User: The target is a DUF2690 domain-containing protein: MRVLAASVATAGLLLLPATSAHAATAQPASTGPCYTSPSQKNCDRQDPIKQGCNADAVTVAGFTVTRPWGKIELRWSNHCKTNWTRFTAAYESTWAVNVERQSPHLQVGEAVEIAAGGQHYTDMVYAPGPAQACANDVNSDNGACTGYTK
The starting nanobody, numbered sequentially rather than by an antibody scheme, is: QVQLQESGGGLVQAGGSLRLSCTASGRTSGILAMGWFRQAPGKEREFVATVFWYSSGADYADSVKGRFTISRDNAKNTVYLQMNSLKPEDTAVYYCAASRFFSMTEESDVDYWGQGTQVTVSS

Folding the sequences together gives this model.
């Protein structure tokens, strides 16, 4: 199932805590349906918030790319053994945002319109091994990947 | 609107090779994957190969791994399918496909289809 995130353009006074469209603040901690042993591969292409994998998520140290045009973070859930990409755009464009598992090869992501200052996260890959996060502006040469973890 | 134009189909003897190409035109910004599906007579259309615009790598159906190679030329909005060691079982209409998603291994992933080009492999 494809995930299309609508960019939210906020004007004026909306710098206060706005609830995101995915509103995951009440999810039970620690477990999600996709990471049950031994078939953690069924987390591929699943939403990290709906599956509860975001509850223990961290940005992998050394796997953030910061540029004037945006910030790319490789996210990791230890209990799900999954990675996904979180991207923050400095300006409005259509951005190609993906996470990539090196072996066996799998990419998850999409082209999405993101407003200036907006954020997008991809669905997950099950990736206890090497993975990387990427974002690219489809309308310019701005883009990068974090490089693969080890 | 995106239009996909295939070329390179034809008749070839078993063991031979063909190279298909597909060029995308129109509003092509936002295409993240292009590739090929095929449909043999009386069968459902099946995934063959996909390549991605902003990342490395390619995906292949198990039945073609080691024999088919997909490649891309981003400047021309074109993908190529090099088909080697062809078998009669590879006989099908080959459809170029494109997607605004990085996942294009099922028909439901496809946003744009070409008209198809016939590949016939004789024994």
All structures and binding effects here come from prediction, not measurement.

In the first trial, does Y54→D + V110→I in the nanobody leave binding unchanged?

Expert: No, predicted binding goes down. The substitutions trade an aromatic ring in CDR2 for a negative charge and enlarge a hydrophobic side chain in CDR3. Neither design docks reliably, so contacts cannot explain the drop. The starting design remains the template, the best so far, on which the next trial builds.

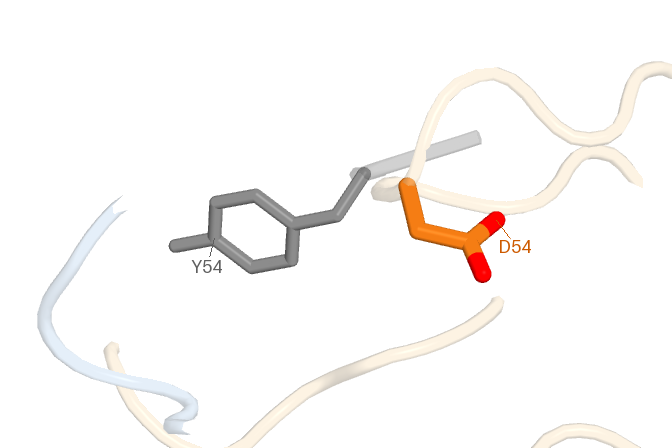
Y54→D, with the old binder overlaid on the new pose, the old side chain gray and the new orange; target residues, blue in other close-ups, are too distant to draw. Each close-up shows one of several predicted models, with close polar atoms joined by dashes; the description keeps to bonds found in a majority of the models.

User: Does binding rise after D109→G?

Expert: No, it is predicted to fall. This CDR3 position loses its carboxylate and gains backbone freedom, but without a dependable pose the cause is unclear. The template keeps D109.

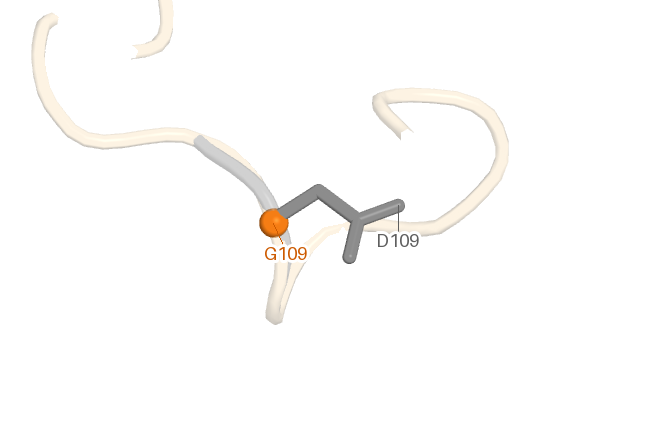
D109→G, with the old binder overlaid on the new pose and no target residue near enough to draw.

User: Is the S56→P variant a stronger binder than the template, or a weaker one?

Expert: Neither; predicted binding is about the same. Proline removes a hydroxyl and restricts the CDR2 backbone, yet the nanobody's placement stays uncertain. The template is unchanged.

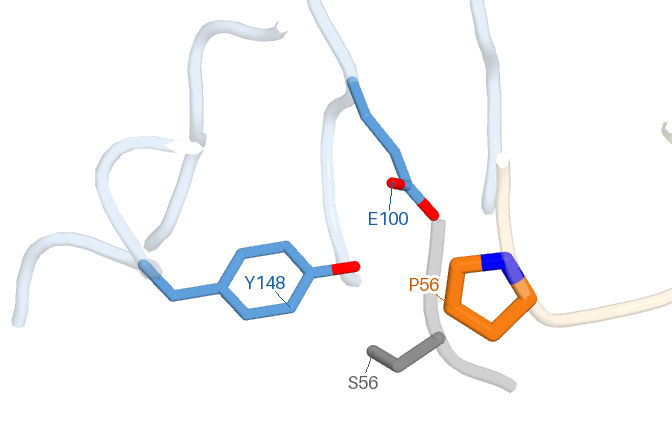
S56→P, with target E100 and Y148.

User: Does D59→N leave binding unchanged?

Expert: No, computed binding goes down. Asparagine keeps roughly the shape of this CDR2 aspartate without its charge. There are no trustworthy contacts to interpret, and D59 stays.

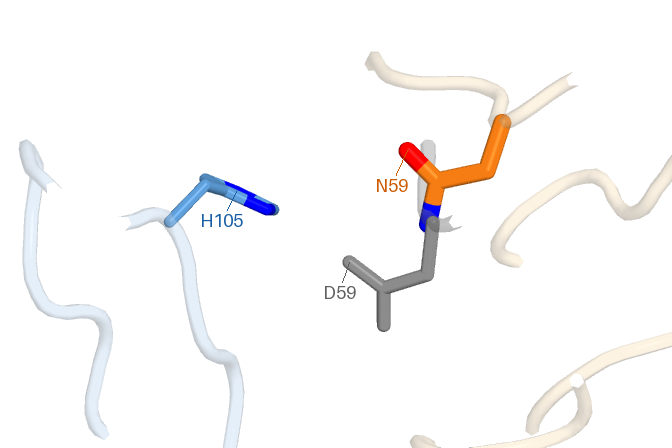
D59→N, with target H105.

User: Determine whether binding rises after F102→H.

Expert: It falls in the prediction. A hydrophobic ring in CDR3 becomes smaller and more polar, though with docking unresolved, no particular contact can be blamed. The template retains F102.

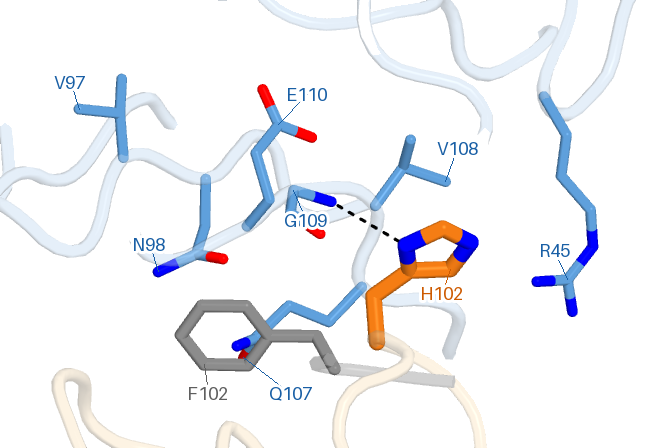
F102→H, with target residues including R45, N98, Q107, G109 and E110.

User: Which better describes the D59→Q variant: stronger than the template, or weaker?

Expert: Weaker, as modelled, so D59 stays again. The pose is still uncertain, but neutral amides of two lengths both fare worse than aspartate, suggesting that the charge matters.

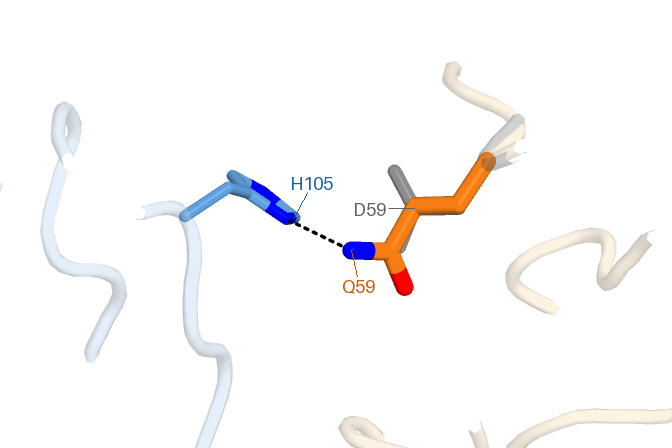
D59→Q near target H105, with the old binder overlaid on the new pose.

User: Does S29→P leave binding unchanged?

Expert: No, predicted binding goes up. The nanobody now adopts a credible pose, with P29 in CDR1 resting against target V138. Proline's nonpolar ring suits a valine neighbor, and its rigidity may also steady the loop. This variant becomes the template.

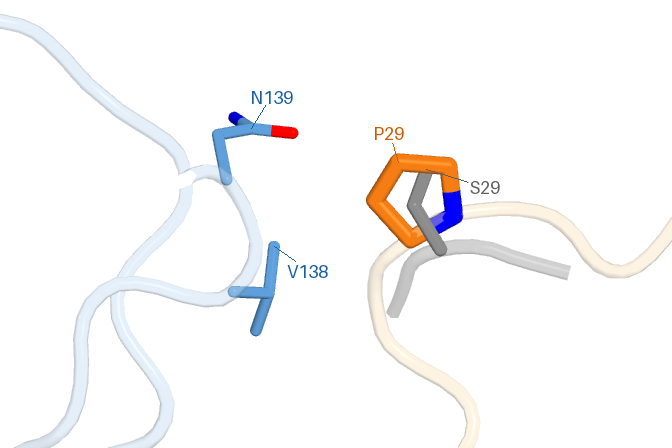
S29→P, with target V138 and N139.

User: Does binding rise after R100→H + F101→R?

Expert: Yes, it is predicted to rise sharply. In CDR3, R100 only grazes target A111, whereas H100 forms a backbone-to-backbone hydrogen bond with it. Binder F101 has no lasting contact, while R101 brushes target G109 and E110. Binder F102 also gains a backbone-to-backbone bond with target G109, although binder F52 and D59 lose their contacts with target H105.

The new bonds suggest that CDR3 lines up better along a target strand. Neither substitution can take the credit alone, and both enter the template.

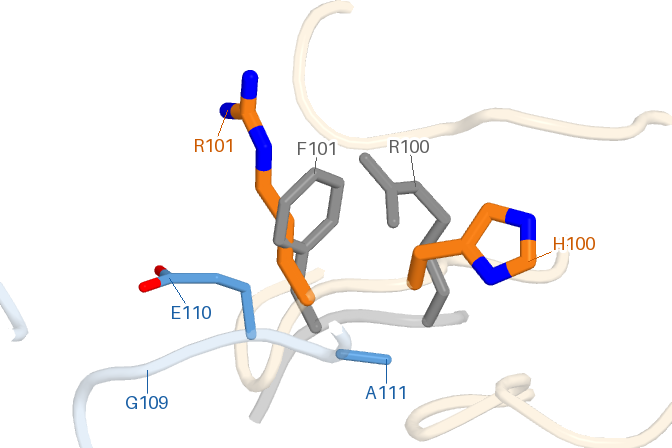
R100→H + F101→R, with target G109, E110 and A111.

User: Is the F52→L variant stronger or weaker than the template?

Expert: Far weaker, by prediction. F52 in CDR2 lies against target Q107, and with leucine the nanobody no longer has a reliable pose. The broad, flat ring probably gives support that a branched side chain cannot. F52 stays.

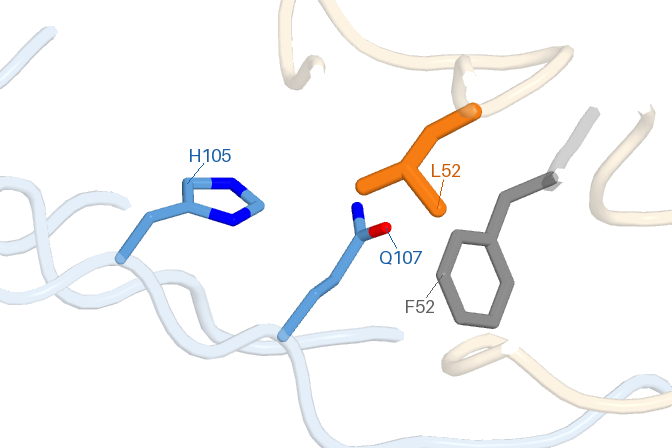
F52→L, with target H105 and Q107.

User: Does R101→N leave binding unchanged?

Expert: No, modelled binding goes down. Asparagine loses arginine's light contact with target G109 and E110. The backbone bonds to target G109 and A111 disappear too, as does binder L32's packing against target E110. Binder F52 and D59 regain target H105, and binder F102 meets target E110, without making up the loss.

Arginine may help align CDR3, perhaps through attraction to the target's acidic E110. The template keeps R101.

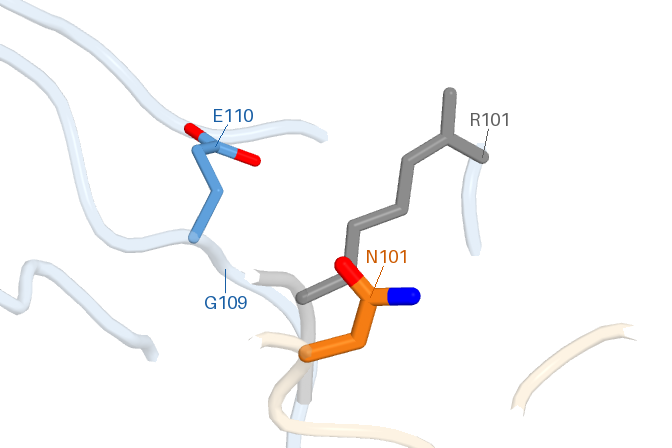
R101→N, with target G109 and E110.

User: Determine whether binding rises after G30→M.

Expert: It is expected to fall. G30 in CDR1 skims target A111 and V138, while methionine packs against target T94 and A111. That added packing does not explain the decline; the loop may need glycine's small size or flexibility. G30 stays.

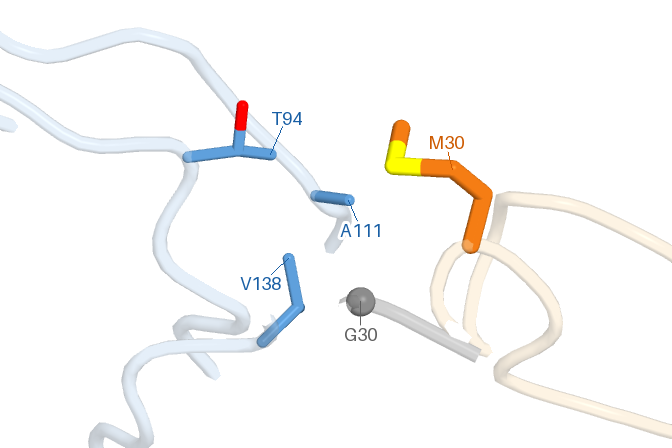
G30→M, with target T94, A111 and V138.

User: Which better describes the G57→S variant: a stronger binder or a weaker one?

Expert: A stronger one, as predicted. G57 in CDR2 has no consistent partner, but serine hydrogen-bonds to target E100 and H105 and nestles against that histidine. Binder F52 and D59 recover their contacts with target H105, and binder F102 reaches target V97. Meanwhile, binder L32 loses packing against target E110 and A111, and binder S55 loses its bond to target Q107.

A small hydroxyl, able to donate and accept hydrogen bonds, seems well matched to this polar patch. S57 joins the template.

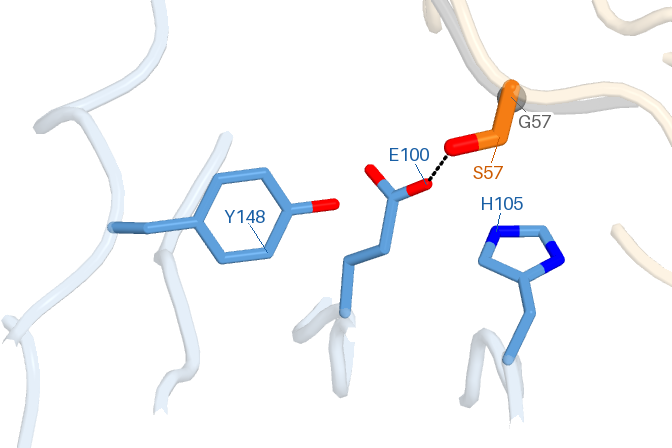
G57→S near target E100, H105 and Y148, with the old binder overlaid on the new pose.

User: Does G30→L + S57→H leave binding unchanged?

Expert: No, computed binding drops steeply. Binder G30 grazes target V138, and leucine adds only glancing contact with target T94 and A111. Binder H57 still leans on target H105 and bonds to target Y148, but serine's hydrogen bonds to target E100 and H105 are gone. Binder L32 regains packing against target E110 and A111, while binder F102 loses it against target V97 and E110.

Lost serine bonds and bulk at position 30 are both plausible causes, which this trial cannot separate. Neither substitution is kept.

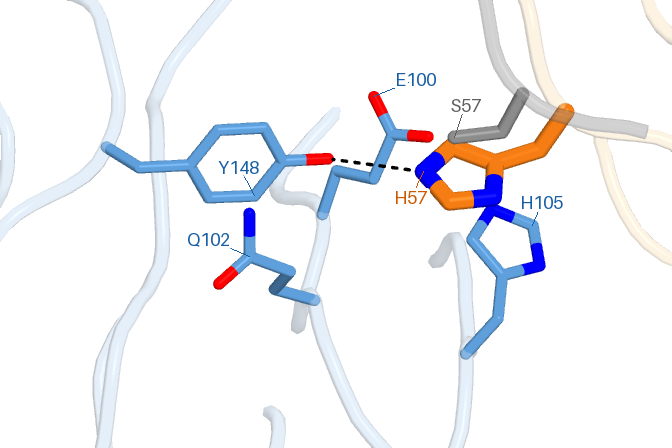
S57→H, with target E100, Q102, H105 and Y148.

User: Does binding rise after L32→V?

Expert: Yes, predicted binding rises. Both leucine and valine at this CDR1 position only brush target A96 and A111, so the differences lie elsewhere. Binder S55 recovers its bond to target Q107, binder D59 packs against target H105, and the backbone bond from binder H100 to target A111 registers again. Binder F102 loses its packing against target V97.

The shorter side chain may let the neighboring loops settle better. V32 enters the template.

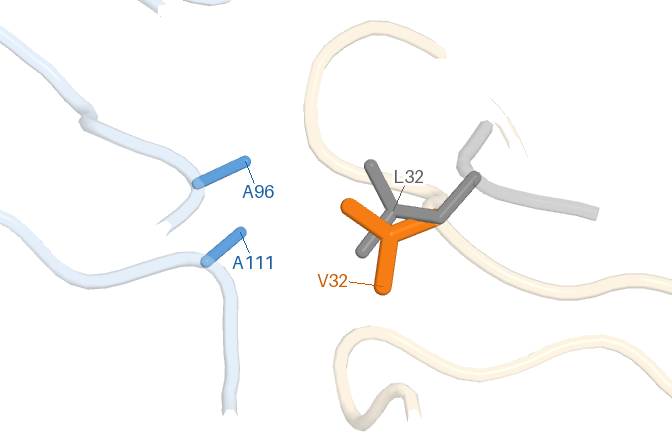
L32→V, with target A96 and A111.

User: On this template, does D59→N give a stronger binder or a weaker one?

Expert: A weaker one, in the prediction. Asparagine preserves the hydrogen bond to target H105 but loses the packing there, and binder S55 loses its bond to target Q107. With the earlier amide results, this suggests that a carboxylate suits the histidine better than a neutral partner does. D59 stays.

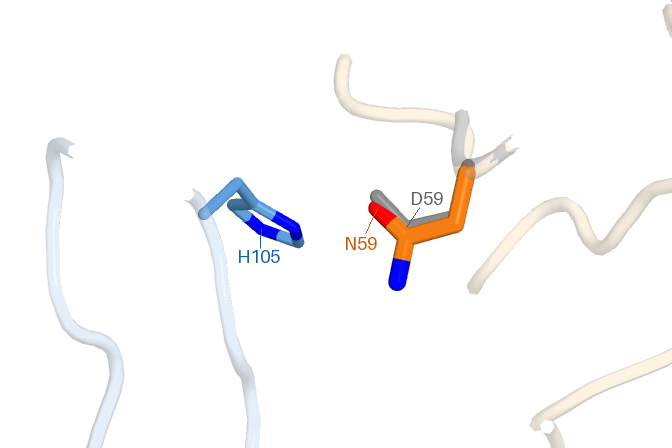
D59→N near target H105, with the old binder overlaid on the new pose.

User: Which design is best overall, and what does this target want from a binder?

Expert: The best carries S29→P + L32→V + G57→S + R100→H + F101→R: QVQLQESGGGLVQAGGSLRLSCTASGRTPGIVAMGWFRQAPGKEREFVATVFWYSSSADYADSVKGRFTISRDNAKNTVYLQMNSLKPEDTAVYYCAASHRFSMTEESDVDYWGQGTQVTVSS
It is predicted to bind far better than the start, with a confidently modelled interface.

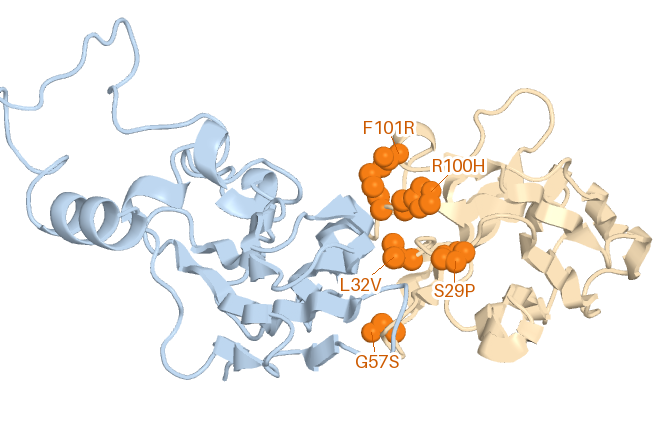
The final complex, with the target pale blue, the binder pale orange and side chains that differ from the start as orange spheres.

The predictions favor an interface carried by CDR2 and CDR3. In CDR2, aromatic rings supply packing: F52 against target H105 and Q107, and Y54 against target A96 and N136. Small hydroxyls supply hydrogen bonds: S55 to target E100 and Q107, and S57 to target E100 and H105. The binder's acidic D59 also engages that histidine.

In CDR3, H100 and F102 pair their backbones with target A111 and G109, and the phenylalanine covers target A96, N98, Q107, G109 and E110. Target R45 takes hydrogen bonds from binder S103 and T105 and a salt bridge from binder D109.

In supporting binder positions, the predictions favor proline at 29, glycine at 30, valine at 32 and arginine at 101. They argue against removing the charge at 59, 101 or 109, replacing the phenylalanine at 52 or 102, and adding bulk at 30 or, less certainly, at 57.